# A minibinder for an MHC class I-like protein

The target is an MHC class I-like antigen recognition-like domain-containing protein from Clupeocephala: MFHLLTCFLTPFSHVSLQINTLYTTFTLSKDVALPGIYEFTALGLLDDQEIDYYNSQEQVKVPKQDWMKEKLQPDYWDKGTQSRKSKEQWFKVNVDILMQRMGHNQTG

The starting minibinder has 90 residues: LFYFFLDSPNHLQLRFPSPPSPEAREEALAELSSLREAFRRAREEAEEGGGGEGERRLAEVLETIVTFYEQQVVFKMEEDDELLEFLASQ

Co-folded model of the target and the binder:
């Protein structure tokens, strides 16, 4: 397991974003045949709570909290779905480039 | 926090914060630009000064990652503006 890059970015990422902690975690999993593991996922987090979710199988951004569903307009979800589809394609292309640059010692 | 995590050759996880305001967004972009430039200089110095291939490659990887973050911060922040405005109204 290779965690070195996380350590390098942490000290330089102390920009003060303290009003709230809104993150999106993107996961790319190539050739993994495990239940519930998709090639691409996007999980939205606010103050450690899951708020929205997208995966490459269903290809739709869905709320994970009732208040998200109730208070955001339907076009937010439609725009979010299209954005996540575009990000899925972007990551598929660009992550291959990154993996190539990181994995020069790969024997396969 | 910005972070990048490679768990295995076939699994990559990336976390992208959404700054809560345009001012915080500009600060984040400035920090990322500064990091990118620092890693670019490190890569060029390793190439010029005869640094090891490992040092050059590490600098190149870090420069690439920061560039990905920089591009995604611009793109993601624009997409998240509606949600951020909603959160600010709470």
């Amino acid at each position: 397991m290779f965690h070195l890059l996380t350590c390098f970015l942490t000290p330089f990422s102390h920009v003060s974003l303290q009003i709230n902690t809104l993150y999106t975690t993107f996961t790319l999993s190539k050739d993994v045949a495990l239940p519930g593991i998709y090639e691409f996922t996007a999980l939205g987090l606010l103050d450690d709570q899951e708020i929205d979710y997208y995966n490459s199988q269903e290809q739709v951004k869905v709320p994970k909290q009732d208040w998200m569903k109730e208070k955001l307009q339907p076009d937010y979800w439609d725009k979010g779905t299209q954005s996540r589809k575009s990000k899925e394609q972007w990551f598929k292309v660009n992550v291959d480039i990154l993996m190539q640059r990181m994995g020069h010692n790969q024997t396969g | 926090l910005f972070y990048f995590f490679l768990d295995s050759p076939n699994h990559l996880q990336l976390r992208f914060p959404s700054p809560p305001s345009p001012e915080a967004r500009e600060e984040a972009l400035a920090e990322l630009s500064s990091l990118r430039e620092a890693f670019r200089r490190a890569r060029e110095e390793a190439e010029e000064g005869g640094g090891g291939e490992g040092e050059r490659r590490l600098a190149e990887v870090l420069e690439t990652i920061v560039t990905f973050y920089e591009q995604q911060v611009v793109f993601k922040m624009e997409e998240d503006d509606e949600l951020l405005e909603f959160l600010a109204s709470q």

The site spans a sheet and neighbouring helices. The binder's second strand pairs with the target strand running from Leu22 to Lys30, its first strand lies by the target's N-terminus, and its second and third helices meet the target's helices. Every structure and outcome here is a computed prediction, untested by experiment.

Each round mutates the parent sequence, the best binder so far, and only improvements carry forward.

## The strands and their surroundings

Q: Binder Leu6, on the first strand, rests against target Met99. Would Leu6Ile be an upgrade for binding?

A: No, the prediction is more of a wash. Ile6 meets target Met102 instead, apparently trading one hydrophobic contact for another.

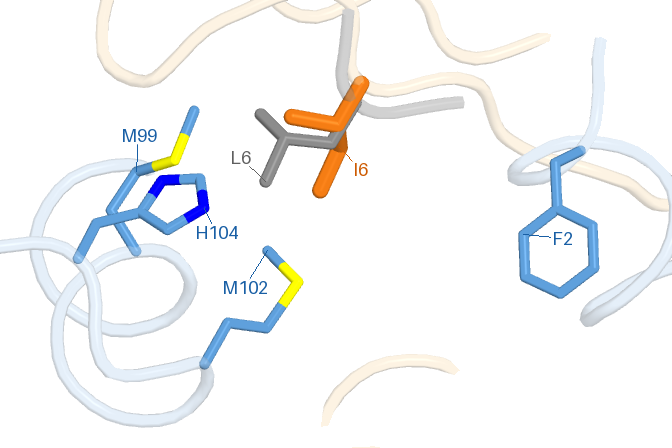
Leu6Ile by target Met99 and Met102, with the old side chain gray, the new one orange and target residues blue. These views use one predicted model apiece and draw its polar contacts as dashes; a bond that most other predictions lack is treated as absent in the text.

Q: Binder Leu1 makes a backbone hydrogen bond to target Tyr23, Pro20 touches target Ile19, and Glu79 forms a salt bridge with target Arg84. With Leu1Tyr, Pro20Tyr and Glu79Gln, would the binder hold on more firmly?

A: No, less firmly, as modelled. No reliable pose emerges, so blaming the loss of Glu79's charge is only a guess.

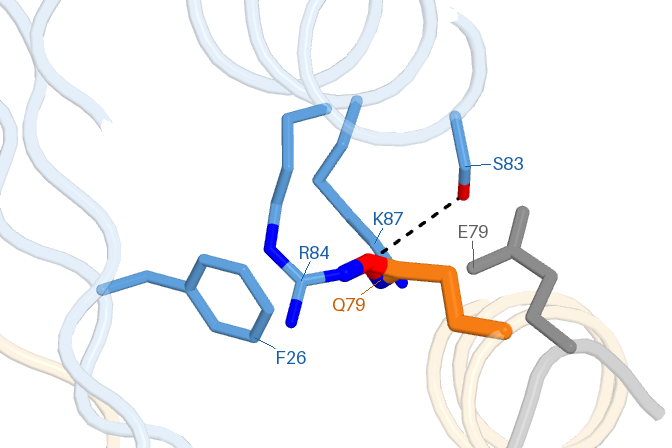
Glu79Gln with target Ser83, Arg84 and Lys87.

Q: Binder Asn10 pairs with target Lys30, Phe16 contacts target Phe26 and Phe91, and Glu82 lies against target Tyr76, near the like-charged Asp75. How do Asn10Tyr, Phe16Leu and Glu82Trp affect the bound state?

A: Its predicted stability is about the same. The pose shifts, Tyr10 reaches target Leu28, Val95, Asp96 and Met99, and Trp82 removes the like-charge pairing. However, Leu16 loses target Phe91 and the second helix loses some packing on target Leu98, so gains and losses may cancel.

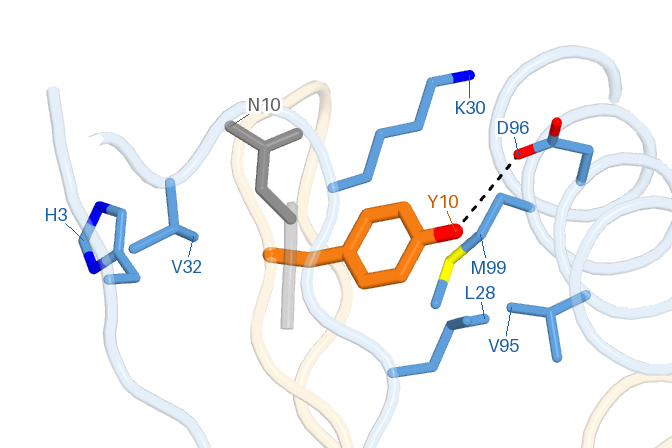
Asn10Tyr among target Leu28, Lys30, Val95, Asp96 and Met99.

Q: Binder Phe5 contacts target His3, while Asp7 and Arg57 graze target Met1 and Arg101 respectively. How do Phe5Leu, Asp7Asn and Arg57His alter recognition of the target?

A: Predicted recognition is essentially unchanged. His57 hydrogen-bonds to the backbone of target Arg101, perhaps offsetting the contact lost at Leu5. Asn7 finds no steady partner.

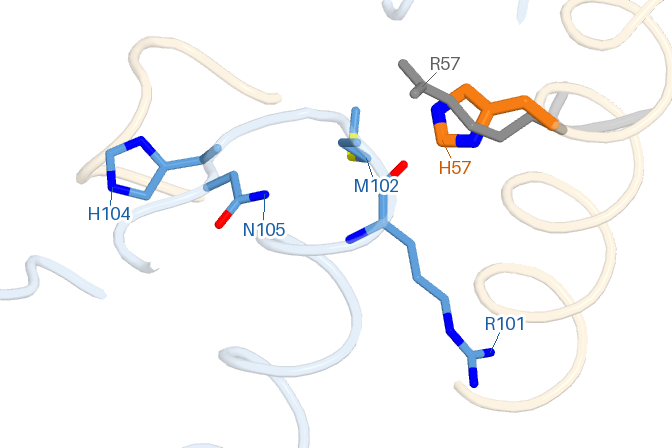
Arg57His beside target Arg101 and Met102.

## The second helix and the pairing strand

Q: Binder Leu62, on the second helix, leans on target Leu5. How does Leu62Ile change affinity?

A: Predicted affinity stays about level. Ile62 only brushes target Cys7, suggesting that the original contact contributes little.

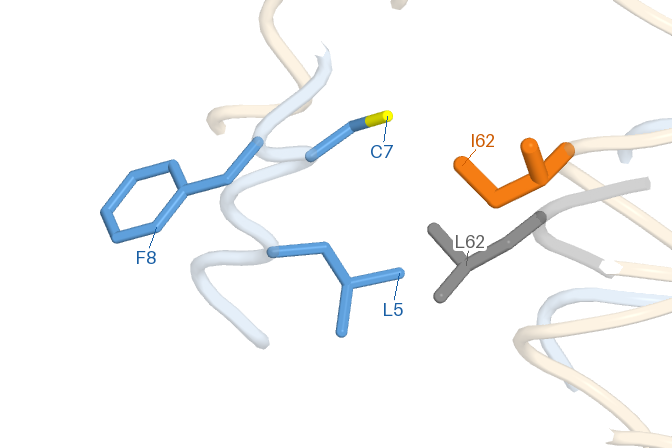
Leu62Ile near target Leu5, Cys7 and Phe8.

Q: Binder Phe16 contacts target Phe26 and Phe91, Ser18 pairs with target Leu22, and Gln72 also touches target Phe91. Would Phe16Tyr, Ser18Glu and Gln72His be an upgrade?

A: No, a predicted downgrade. The pose is too uncertain to explain why, though a new hydroxyl and a new charge may suit these hydrophobic neighbours poorly.

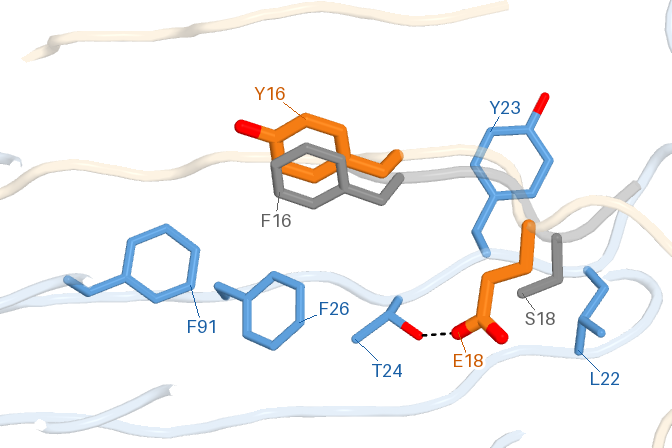
Phe16Tyr and Ser18Glu with target Leu22, Thr24, Phe26 and Phe91.

Q: Binder Phe68 lies against Trp90, Asn94 and Leu98 of a target helix. With Phe68Met, would the binder hold on more firmly?

A: Yes, more firmly in the prediction, and Met68 joins the parent sequence. It keeps target Trp90 and Asn94, while binder Gln71 gains a hydrogen bond to that tryptophan. A flexible side chain may let the helices settle together better than a rigid ring does.

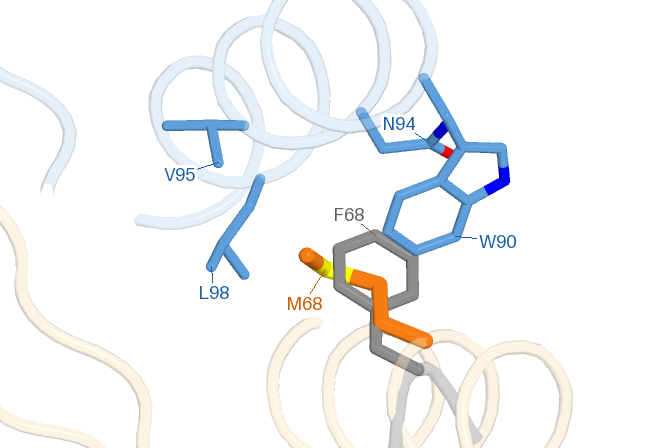
Phe68Met against target Trp90, Asn94 and Leu98.

Q: On the pairing strand, binder Gln13, Pro17 and Ser18 touch target Thr27, Tyr23 and Leu22 respectively. How do Gln13Ser, Pro17Met and Ser18Val affect the bound state?

A: It is predicted to be stabilised, and all three carry forward. Met17 adds target Phe12 and Thr21, Val18 keeps the backbone pairing, and Ser13 makes only glancing contact, while binder Phe16 loses its aromatic partners. Methionine's reach and valine's preference for strands may help, but no mutation is isolated.

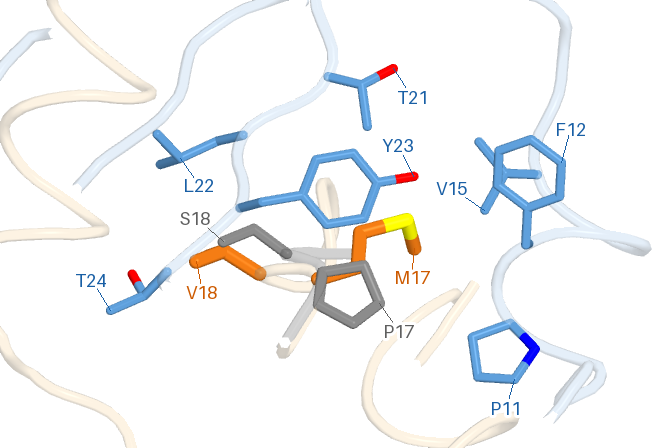
Pro17Met and Ser18Val by target Phe12, Thr21, Leu22 and Tyr23.

## The sheet and the third helix

Q: Binder Asp7 grazes target Met1 and Phe2, Leu12 pairs with target Leu28 and touches its neighbour Val95, and Phe86 meets target Trp67, Lys71 and Leu72. How do Asp7Asn, Leu12Gly and Phe86Tyr alter recognition?

A: Predicted recognition worsens sharply. Gly12 keeps the backbone bond but loses target Val95, Tyr86 loses target Leu72, and Asn7 remains peripheral. Reduced hydrophobic packing is a plausible cause.

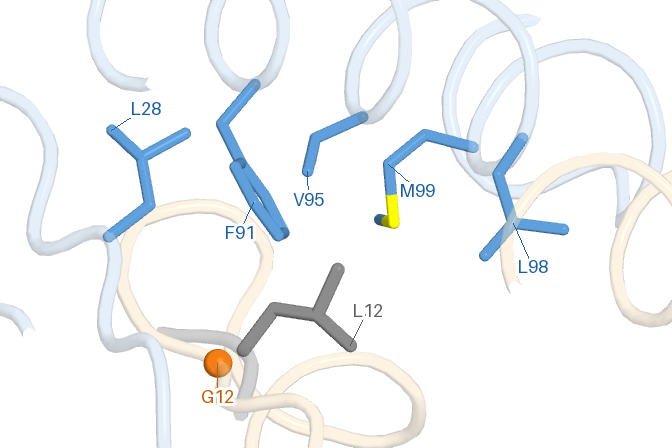
Leu12Gly with target Leu28, Val95 and Met99.

Q: Binder Phe5 touches target Leu4, Arg15 contacts target Tyr23 and hydrogen-bonds to target Thr25, and Phe86 meets target Trp67, Lys71 and Leu72. How do Phe5Trp, Arg15Phe and Phe86Arg change affinity?

A: They are predicted to lower it. Arg86 gains a salt bridge to target Asp75 but leaves target Trp67 and nears the positive target Lys79. Trp5 makes scant contact, Phe15 cannot keep the hydrogen bond, and binder Val18 comes unpaired. These costs probably outweigh the new bridge.

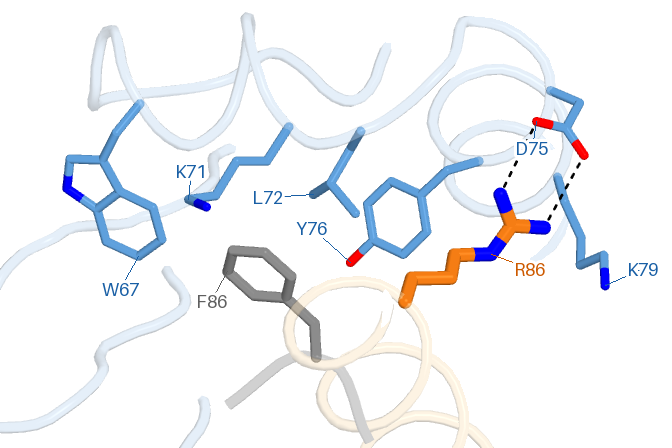
Phe86Arg among target Trp67, Leu72, Asp75 and Lys79.

Q: Binder Leu12 still pairs with target Leu28 and rests on target Val95. Would Leu12Gly alone be an upgrade?

A: No, a large predicted downgrade. The backbone bond survives, so the cost likely comes from the missing hydrophobic side chain and glycine's flexibility within a strand. This mutation could by itself account for the earlier round containing it.

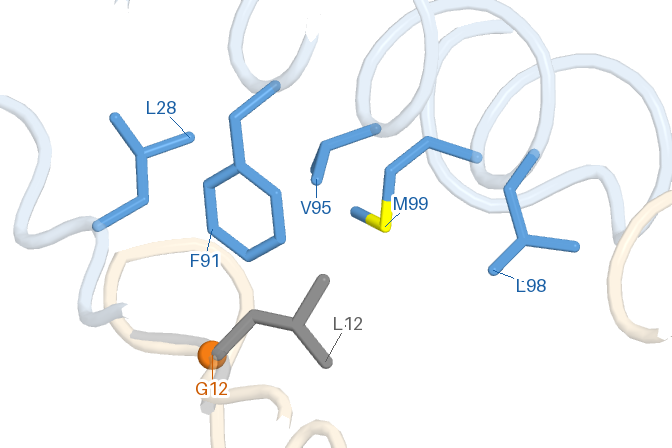
Leu12Gly facing target Leu28, Phe91, Val95 and Leu98.

Q: Binder Phe2 touches target Leu9, and Pro9 skims target Met99 and His104. Binder Glu79 forms salt bridges with target Lys61 and Arg84 and a hydrogen bond with target Ser83. With Phe2Trp, Pro9Phe and Glu79Arg, would the binder hold on more firmly?

A: No, far less firmly, as modelled. Phe9 reaches target His104, but Trp2 makes only faint contacts and Arg79 merely rests on target Ser83. Putting a positive charge in a positive pocket is the likeliest cause, though it is not tested alone.

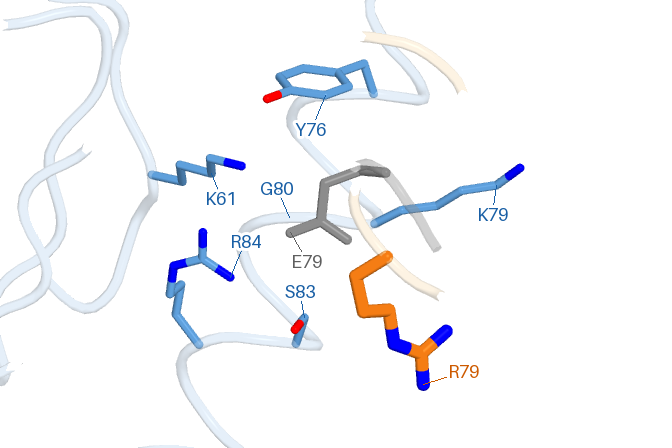
Glu79Arg among target Lys61, Lys79, Ser83 and Arg84.

Q: Binder Leu6 nestles among target His3, Met99, Met102 and His104. Binder Leu14 pairs with target Phe26 and touches target Phe91, and Glu60 forms a salt bridge with target Arg101. How do Leu6Phe, Leu14Ile and Glu60Lys affect the bound state?

A: It is predicted to be strongly destabilised. Ile14 preserves its contacts, but Phe6 loses both histidines and Lys60 loses the bridge. A poorly fitting ring and the charge reversal may both contribute.

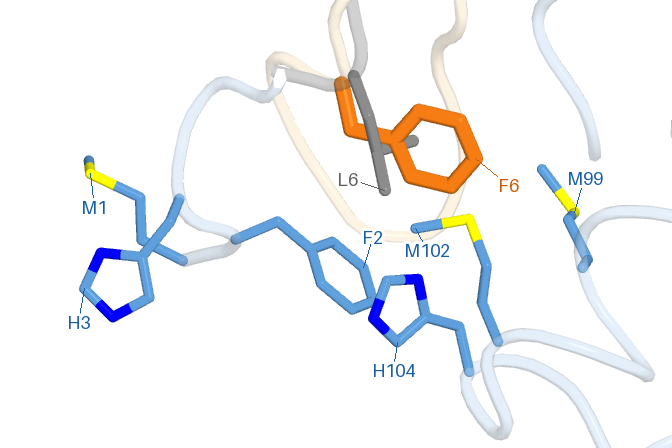
Leu6Phe with target His3, Met99, Met102 and His104.

Q: In this parent sequence, binder Phe16's only steady contact is a backbone bond with target Thr24. How does Phe16Gln alter recognition?

A: Predicted recognition worsens. Gln16 keeps that bond, so its own contacts offer no explanation. Binder Met68 loses target Phe91 and Phe75 loses its bond to target Lys87, hinting that the ring supports nearby packing.

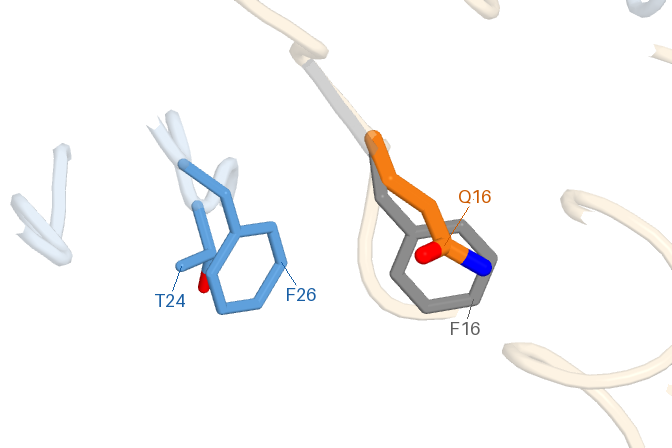
Phe16Gln beside target Thr24 and Phe26.

## The loops and neighbouring contacts

Q: Binder Asp7 grazes target Met1 and Phe2. In the loops flanking the pairing strand, Asn10 bonds to the backbone of target Lys30 and Pro20 touches target Gln18. How do Asp7Asn, Asn10Gly and Pro20Val change affinity?

A: They are predicted to raise it, and all three enter the parent sequence. Asn7 contacts target Phe2, Gly10 gives up its pairing, and Val20 pairs with target Leu22. The strand's register, meaning which residues face each other, slides by two: binder Leu12 now pairs with target Lys30, and Phe16 with target Phe26. Valine supplies the backbone NH that proline lacks, and glycine may ease the turn, but their shares cannot be separated.

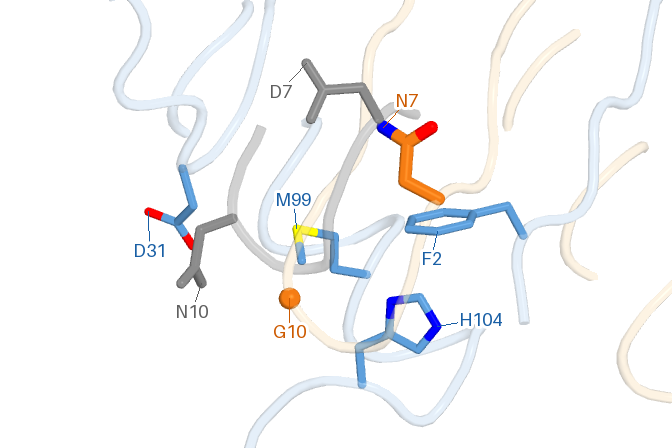
Asn10Gly and Asp7Asn near target Phe2, Asp31 and His104, with the old binder laid onto the new pose.

Q: Binder His11 hydrogen-bonds to the backbone of target Asp31, Phe16 pairs with target Phe26 and touches target Phe91, and Asp80 has no steady partner. Would His11Ser, Phe16Gln and Asp80Asn be an upgrade?

A: No, a large predicted downgrade. Ser11 bonds to target Ser29 and Gln16 to target Thr24 as the strand slips back to its earlier register, while Asn80 stays unengaged. His11 and Phe16 may help hold the newer alignment.

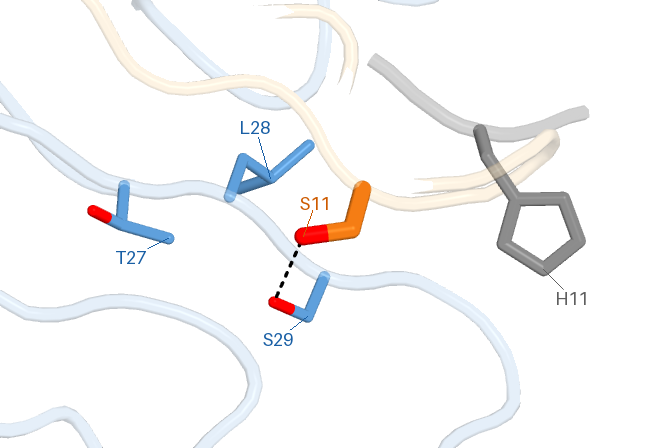
His11Ser by target Thr27, Leu28 and Ser29, with the old binder laid onto the new pose.

Q: Binder Ala24 has no steady contact, Glu60 lies against target Arg101, and Gln71 against target Trp90. With Ala24Gln, Glu60Arg and Gln71Asp, would the binder hold on more firmly?

A: No, far less firmly in the prediction. Gln24 skims target Asn20, while Arg60 and Asp71 keep their partners and add hydrogen bonds. Yet the pose shifts, and binder His11 loses its bond to target Asp31. Repulsion between Arg60 and target Arg101 would fit the round with Lys60, but the contacts do not settle it.

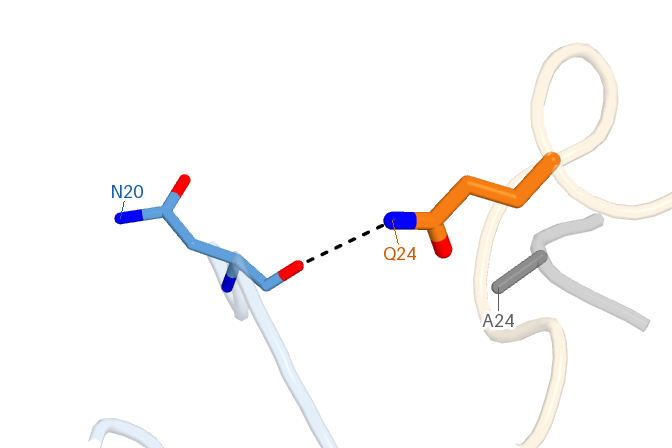
Ala24Gln next to target Asn20.

Q: Binder Leu6 touches target Met102, Leu12 sits among target Leu98, Met99 and Met102, and Thr67 has no steady partner. How do Leu6Val, Leu12Gly and Thr67Lys affect the bound state?

A: It is predicted to be greatly destabilised. Val6 moves to target His104, Lys67 finds no partner, and Gly12 retains only its backbone bond to target Lys30. Losing Leu12's packing probably dominates, given its effect alone.

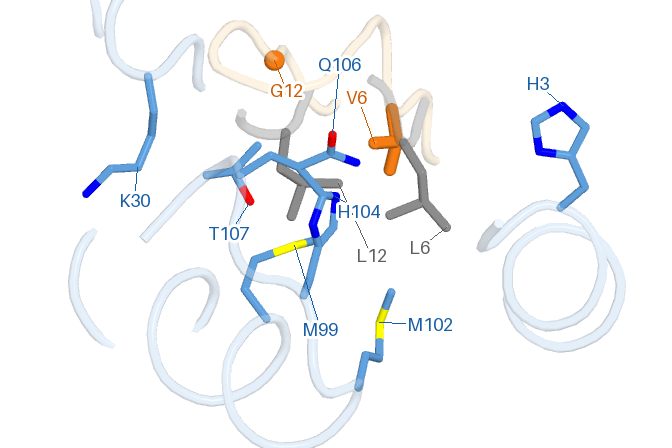
Leu12Gly and Leu6Val with target Lys30, Met99, Met102 and His104.

## The whole interface

The best design combines Asp7Asn, Asn10Gly, Gln13Ser, Pro17Met, Ser18Val, Pro20Val and Phe68Met. Its interface is confidently modelled, and it is predicted to bind far better than the starting minibinder: LFYFFLNSPGHLSLRFMVPVSPEAREEALAELSSLREAFRRAREEAEEGGGGEGERRLAEVLETIVTMYEQQVVFKMEEDDELLEFLASQ

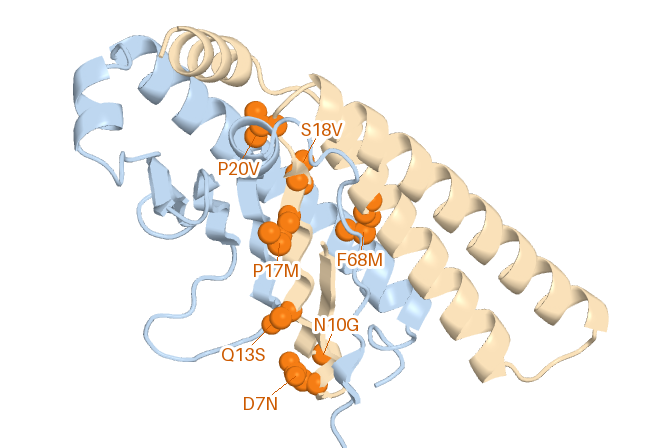
The final complex, with the target pale blue, the binder pale orange and side chains that differ from the start as orange spheres.

The predictions favour a binder strand paired along target Leu22 to Lys30 and backed by hydrophobic side chains. Binder Leu12, against target Leu98, Met99 and Met102, has the clearest support, followed by Phe16 near target Phe91. Binder Met17, Val18, Val20 and a flexible Gly10 are favoured as parts of groups. On the helices, the predictions favour methionine at binder position 68 beside target Trp90. Less directly, they support an acid at 79 between target Lys61 and Arg84, and a hydrophobic ring at 86 against target Trp67.

They argue against glycine at binder position 12 and glutamine at 16, each harmful alone. Positive charges at 60, 79 and 86 also look worth avoiding, though that evidence comes only from combined mutations.